# Minibinder design against a Bacteroidota polysaccharide deacetylase family protein

The target is a polysaccharide deacetylase family protein from Bacteroidota.

Target sequence: MFYLIRNPFVFRQIYRKSLRWKVYASQNEVFLTFDDGPTPELTQSILAILKDYDAKATFFCVGENVKKHPELFRQILDEGHTVGNHSFNHLNAWESEEDYFLENVEKAAELIPSKLFRPPYGKITPNLIEKLKQKYKIVMWTVLSGDFDADVNAKKCFENATRKTKSGDIIVFHDNVKAKENVLEALPKTLAYFAEKGIMVNALPKKSFYLKSKDYT

Starting binder sequence: MRKDLKEVLDFFLEKFSQMEIKVTKKDMKKIYEKIDEYEKKGKNTQDDLDDLFNEMGEILLNR

The predicted pose of the binder on its target:
């Protein structure tokens, strides 16, 4: 299965006004994001690791998982992290009817009161972008850790998350069973790396993300 | 065509089709030339394949 570790410049240029690929940062900071949670297998461990490094993150939660694990969802919020909508049951927009996809996102919104939305698999269409952007800030990413990949180990996830990462980058990890071993080993190393470099790890800002001319190059 | 290069191409074409961005015959010629360049040079790391994807995308941005 092919996937890009860093999202391509071409997509950031084509969708720079409609999709959020990175954050304009006035200080040296990065933004860790966790997709697919909350999960009993991993969420509490992720939260404990983040707390050890005084880091805040953004969790793009699946509505079905929030319904099953409301206390984990509350813990994410209580510990000062930001949440986002990841659809109700992790739909693929390229394989879903448009109205059904939109209804699914709104079903998740009943449990996840957030204006941040990330499409599952990073898959979205122009029509969905136009409709969803009226209510949501559609958040993509800069860097994919590859933690979900059974052929990728934690050392590689760490390298992916850090090697080319710059201030303002949005980094994806997964809060799910497939990623558990990789995340538990790679996340502490990643946070230690950023701490050593004096790079803050913050939750995504609630206001609109700013794109500057340097973000287009 | 080497299997990993075909996977990059298939992903590229599917992504741009789903985003309703036309890839013309002229674009495809340039894309195949770039893929052939990577194959002949033996470029096969993840960084190489990410770079190839970006170079294919630049063909569309610069038309």
């Amino acid at each position: 299965m092919f996937y890009l570790i860093r999202n391509p410049f071409v997509f950031r240029q084509i969708y720079r006004k409609s999709l959020r690929w990175k954050v304009y940062a006035s200080q040296n900071e990065v933004f860790l994001t966790f997709d697919d949670g909350p999960t009993p297998e991993l969420t509490q461990s992720i939260l404990a690791i983040l707390k050890d490094y005084d880091a805040k993150a953004t969790f793009f939660c699946v509505g079905e998982n929030v319904k099953k694990h409301p206390e984990l969802f509350r813990q994410i919020l209580d510990e000062g992290h930001t949440v986002g909508n990841h659809s109700f049951n992790h739909l693929n927009a390229w394989e879903s009817e448009e109205d059904y996809f939109l209804e699914n996102v709104e079903k998740a919104a009943e449990l996840i009161p957030s204006k941040l939305f990330r499409p599952p698999y990073g898959k979205i269409t122009p029509n969905l972008i136009e409709k969803l952007k009226q209510k949501y800030k559609i958040v993509m990413w800069t860097v994919l850790s590859g933690d979900f990949d059974a052929d990728v180990n934690a050392k590689k996830c760490f390298e992916n998350a850090t090697r080319k990462t710059k201030s303002g980058d949005i980094i994806v990890f997964h809060d799910n069973v497939k990623a558990k071993e990789n995340v538990l080993e790679a996340l502490p190393k990643t946070l230690a790396y950023f701490a050593e470099k004096g790079i803050m790890v913050n939750a995504l800002p609630k206001k609109s993300f700013y794109l500057k001319s340097k973000d287009y190059t | 065509m080497r299997k990993d290069l075909k996977e990059v191409l298939d992903f590229f074409l599917e992504k741009f089709s789903q985003m309703e961005i036309k890839v013309t015959k002229k674009d495809m010629k340039k894309i195949y030339e770039k893929i052939d360049e990577y194959e002949k040079k033996g470029k096969n790391t993840q960084d190489d394949l990410d770079d190839l994807f970006n170079e294919m995308g630049e063909i569309l941005l610069n038309r």

Every structure and every statement about binding here comes from computational prediction, not measurement.

## Phe11 to Tyr

Changing Phe11 to Tyr in the binder's first helix leaves the ranking about the same. Both rings lie against the target's Phe2 and Leu4, and the added hydroxyl finds no partner. The starting design remains the current lead.

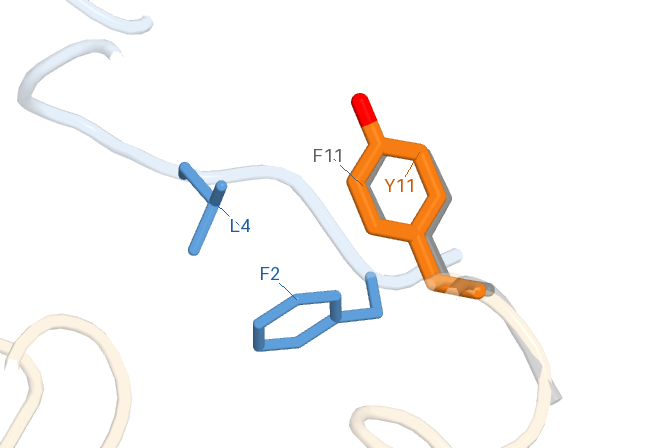
Phe11 to Tyr beside the target's Phe2 and Leu4, with the old side chain gray, the new one orange and target residues blue. Dashes in these pictures mark polar contacts in a single prediction; the discussion ignores those that don't recur across predictions.

## Asp50 to Glu

With Asp50 changed to Glu in the binder's third helix, the candidate ranks far higher. Asp touches the target's Leu4 and hydrogen bonds to the backbone of Ile5. Glu keeps Leu4, but rests against Arg6 and bonds to that residue's backbone instead. Its extra methylene probably lets the carboxylate reach this target loop more comfortably, although neighboring contacts also shift. This candidate becomes the current lead.

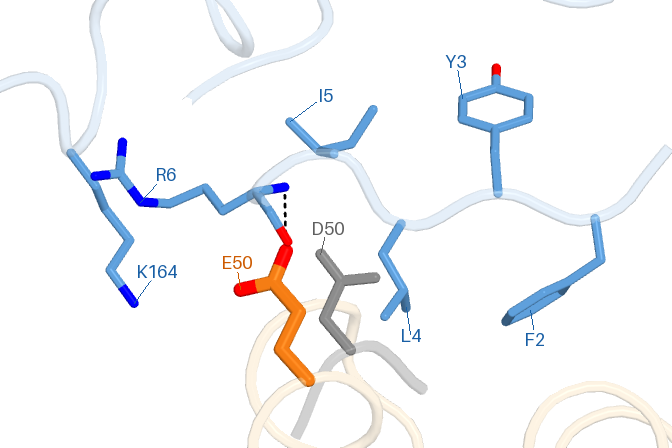
Asp50 to Glu with target residues Phe2 through Arg6 and Lys164.

## Gly57 to Asn

Replacing Gly57 with Asn in the third helix makes no real difference to the ranking. Gly only grazes the target's Val10, whereas Asn sits against its Val10 and Phe11. The binder's Glu50 also moves its hydrogen bond from the target's Arg6 to Ile5. The added contact brings no net benefit, and Gly stays.

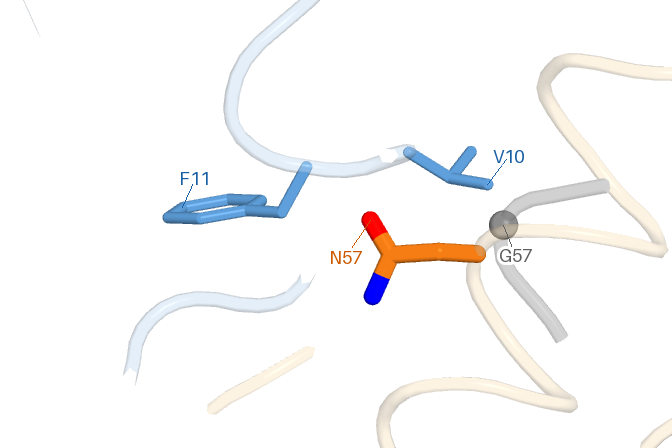
Gly57 to Asn near the target's Val10 and Phe11.

## Gln18 to Lys

The mutation of Gln18 to Lys, in the first helix, ranks higher and is carried forward. Both side chains lie against the target's Trp94, so the contacts do not explain the gain. Lysine's longer run of methylenes may cover the indole ring better.

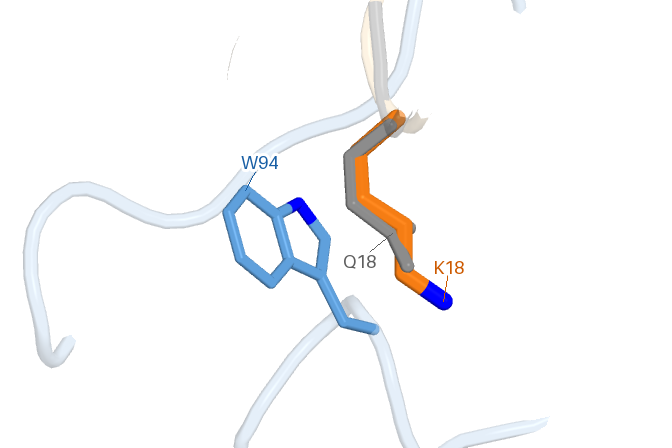
Gln18 to Lys beside the target's Trp94.

## Glu58 to Lys

A candidate with Glu58 changed to Lys ranks level with the current lead and is not kept. Either residue only brushes the target's Val10 from the third helix, so charge seems to matter little here. The binder's Glu50 loses its bond to the target's Arg6 backbone without an evident penalty.

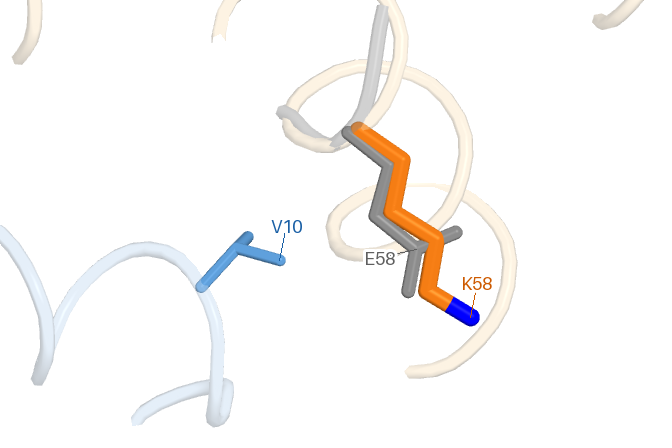
Glu58 to Lys near the target's Val10.

## Glu50 to Asp

Returning Glu50 to Asp ranks far lower. The shorter side chain touches the target's Leu4 but gives up both the packing and the backbone hydrogen bond at Arg6. The binder's Asn54 also loses its bond to the target's Phe9 backbone. Since the charge is unchanged, reach is the likely difference, and Glu stays.

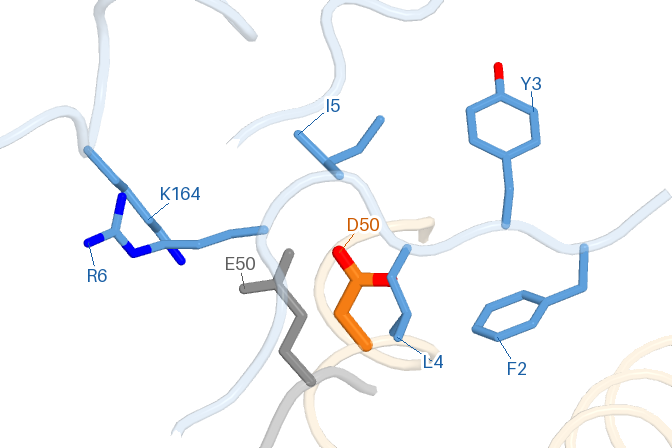
Glu50 to Asp with target residues Phe2 through Arg6 and Lys164.

## Phe53 to Trp

Swapping Phe53 for Trp in the third helix puts the candidate far below the current lead. Phe nestles among the target's Leu4, Pro8, Val10 and Phe11. Trp trades Val10 for Phe2, while the binder's Phe16 leaves the target's Ile14 and its Glu50 loses the Arg6 bond. The larger ring probably crowds this hydrophobic patch, so Phe is retained.

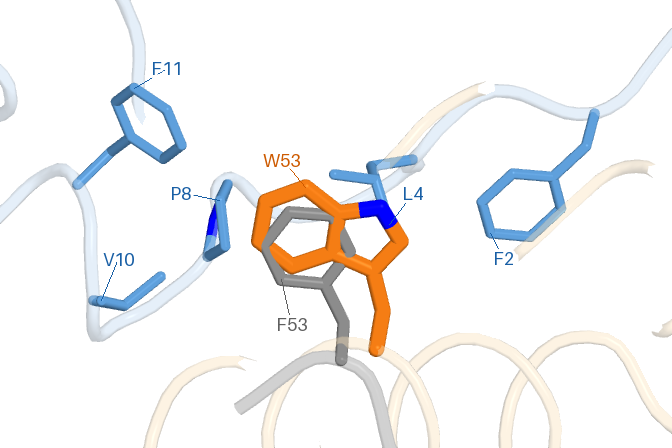
Phe53 to Trp among the target's Phe2, Leu4, Pro8, Val10 and Phe11.

## Gly57 to Leu

When Gly57 becomes Leu, the ranking holds steady. Leu reaches the target's Phe11, where Gly only skims Val10, and the binder's Glu50 slips off the target's Arg6. Position 57 appears to have room for polar or nonpolar side chains without rewarding either. The current lead keeps Gly.

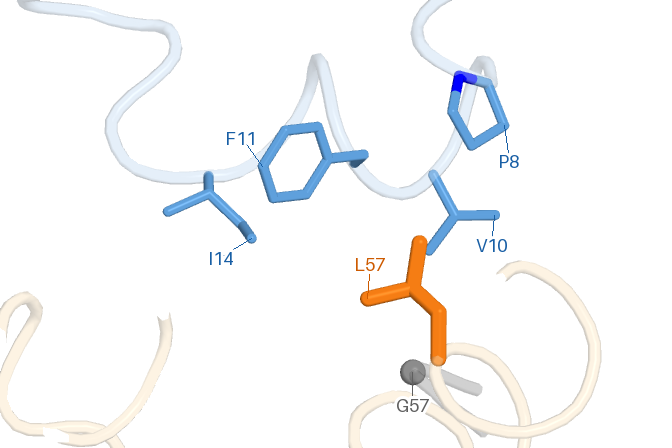
Gly57 to Leu near the target's Pro8, Val10, Phe11 and Ile14.

## Lys15 to Tyr

Changing Lys15 to Tyr in the first helix gives a higher-ranking candidate, which becomes the current lead. Both residues contact the target's Phe11 and Trp94, but a ring plausibly suits these aromatic neighbors better than a flexible, charged chain. The binder's Met19 also gains contact with the target's Ile124 and a backbone hydrogen bond to the target's Tyr15, which may contribute.

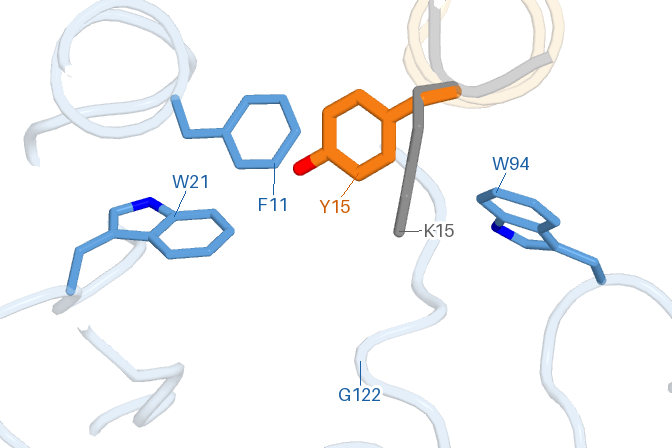
Lys15 to Tyr with the target's Phe11, Trp21, Trp94 and Gly122.

## Phe11 to Leu

With the binder's Phe11 changed to Leu, the candidate ranks far lower and is set aside. Leu still touches the target's Phe2 and Leu4, but the binder's Phe16 loses the target's Val10 and Phe11. Since Tyr is tolerated here, a broad aromatic ring seems necessary, perhaps to support the surrounding packing.

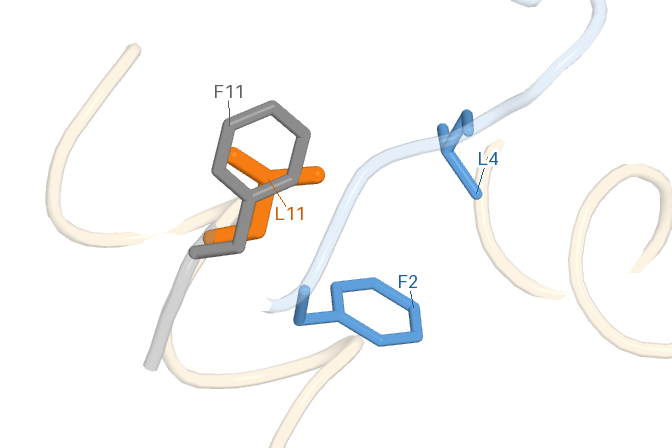
Phe11 to Leu beside the target's Phe2 and Leu4.

## Glu20 to Trp

Putting Trp in place of Glu20, in the loop after the first helix, lowers the ranking. Trp keeps Glu's contact with the target's Pro126 and adds Asn127, while the binder's Met19 loses the target's Ile124. The bulky ring may unsettle this edge of the interface, and Glu stays.

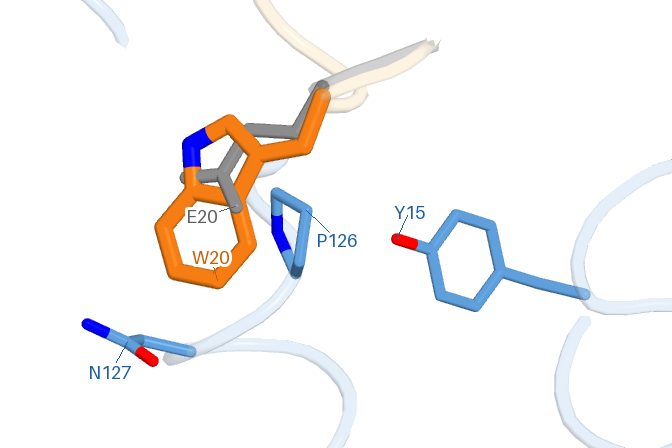
Glu20 to Trp near the target's Tyr15, Pro126 and Asn127.

## Glu14 to Asp

Shortening Glu14 to Asp in the first helix ranks about the same. Glu leans on the target's Trp94, which Asp hardly reaches, so this contact probably contributes little. The current lead is unchanged.

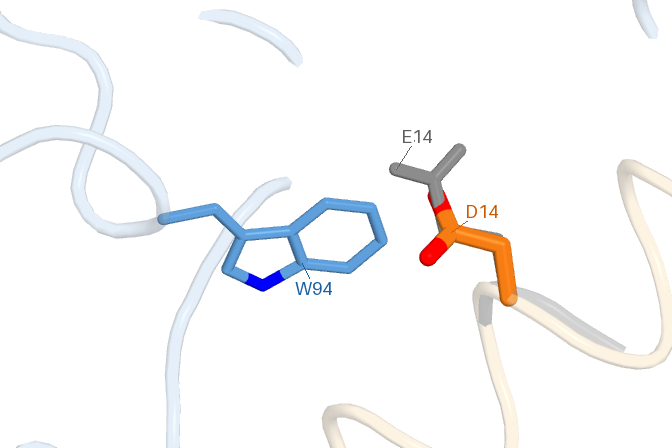
Glu14 to Asp beside the target's Trp94.

## Lys18 to Met

The Lys18 to Met candidate ranks alongside the current lead, which keeps Lys. Met lies against the target's Trp94 just as Lys does. This suggests that the earlier gain over Gln owes more to a long, largely nonpolar chain than to positive charge.

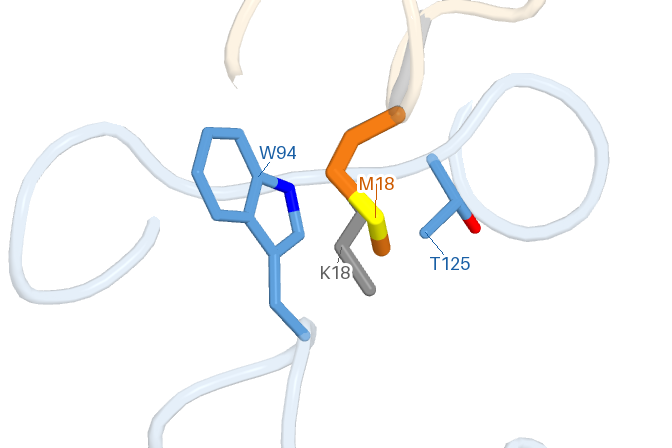
Lys18 to Met near the target's Trp94 and Thr125.

## Leu61 to Ile

Exchanging Leu61 for Ile, near the end of the third helix, has no appreciable effect on the ranking. Both isomers contact the target's Phe9, Val10 and Gln13, so the position of the branch seems unimportant. Leu is retained.

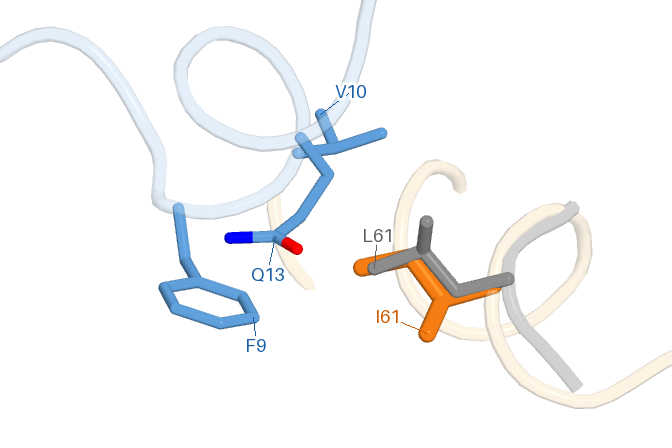
Leu61 to Ile beside the target's Phe9, Val10 and Gln13.

## Phe16 to Ala

Trimming Phe16 to Ala in the first helix ranks far lower. The Phe ring sits against the target's Val10, Phe11 and Ile14, whereas Ala scarcely reaches Phe11. The binder's Met19 and Ile21 pick up contact with that target residue, but apparently cannot make up for the missing ring. Phe stays.

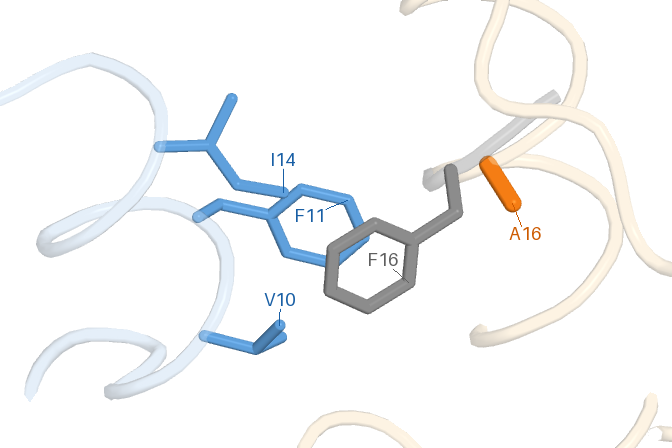
Phe16 to Ala among the target's Val10, Phe11 and Ile14.

## Leu61 to His

Mutating Leu61 to His neither raises nor lowers the ranking appreciably, and Leu stays. His makes no lasting target contact, giving up Phe9, Val10 and Gln13. Meanwhile the binder's Tyr15 and Asn54 gain hydrogen bonds to the target backbone at Gly122 and Val10, respectively. Either these compensate, or position 61 contributes little.

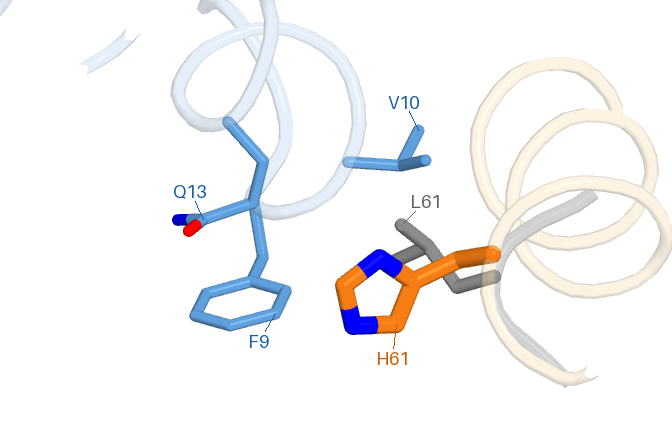
Leu61 to His near the target's Phe9, Val10 and Gln13.

## Phe16 to Asn

A change of Phe16 to Asn ranks far lower and is dropped. Asn holds none of the ring's contacts with the target's Val10, Phe11 and Ile14, and the binder's Leu61 loses the target's Phe9. As with Ala, the likely cost is leaving a hydrophobic patch uncovered.

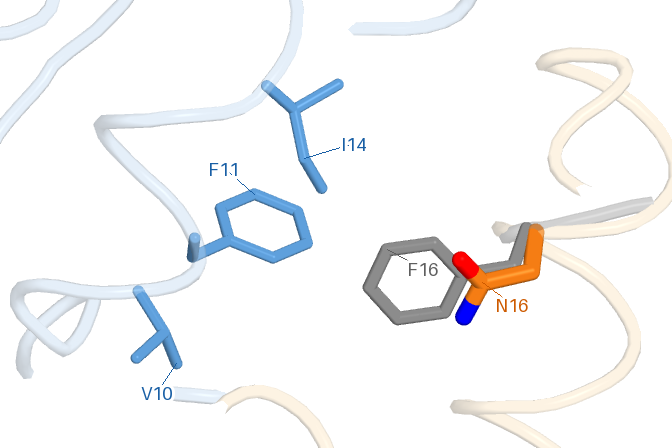
Phe16 to Asn among the target's Val10, Phe11 and Ile14.

## Leu49 to Phe

With Leu49 changed to Phe in the third helix, the candidate ranks lower. Leu rests on the target's Phe2, but the larger ring only grazes Phe2 and Leu4. The binder's Phe11 and Glu50 both lose the target's Leu4, suggesting that the ring disturbs its neighbors. Leu is kept.

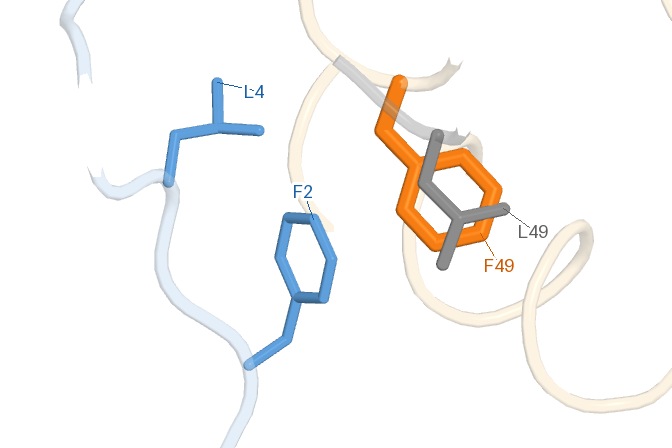
Leu49 to Phe beside the target's Phe2 and Leu4.

## The final design

The best design carries Lys15 to Tyr, Gln18 to Lys and Asp50 to Glu. It ranks far higher than the starting design, and its interface is predicted with confidence.

Final binder sequence: MRKDLKEVLDFFLEYFSKMEIKVTKKDMKKIYEKIDEYEKKGKNTQDDLEDLFNEMGEILLNR

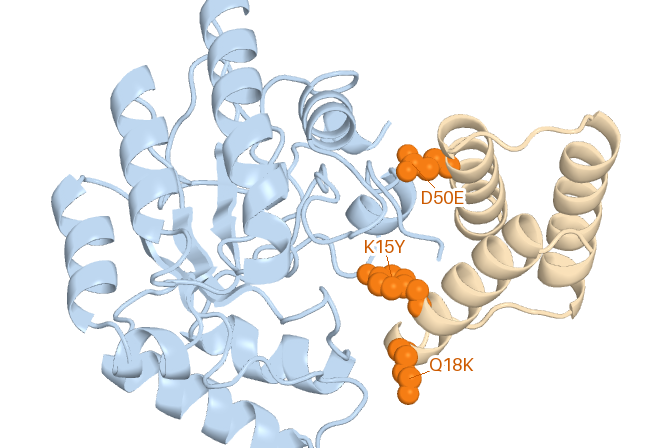
The whole final complex, with the target pale blue, the binder pale orange and the side chains that differ from the start as orange spheres.

## What this target wants from a binder

The predictions favor aromatic cover for the target's hydrophobic N-terminal stretch. Binder position 11 takes Phe or Tyr against the target's Phe2 and Leu4. The binder's Phe16 covers the target's Val10, Phe11 and Ile14, and its Phe53 fits against the target's Leu4, Pro8 and Phe11.

At binder position 50, they favor Glu, which reaches the target backbone at Ile5 and Arg6. Beside the target's Trp94, they favor Tyr at binder position 15 and a long chain, Lys or Met, at 18. The binder's Asp47 forms modelled salt bridges with the target's Arg163 and Lys164, but their importance is untested.

Binder positions 14, 57, 58 and 61 tolerate the mutations tried without gaining from them. The predictions argue against removing the rings at 11 and 16, shortening Glu50, or adding bulk with Trp at 20 or 53 or Phe at 49.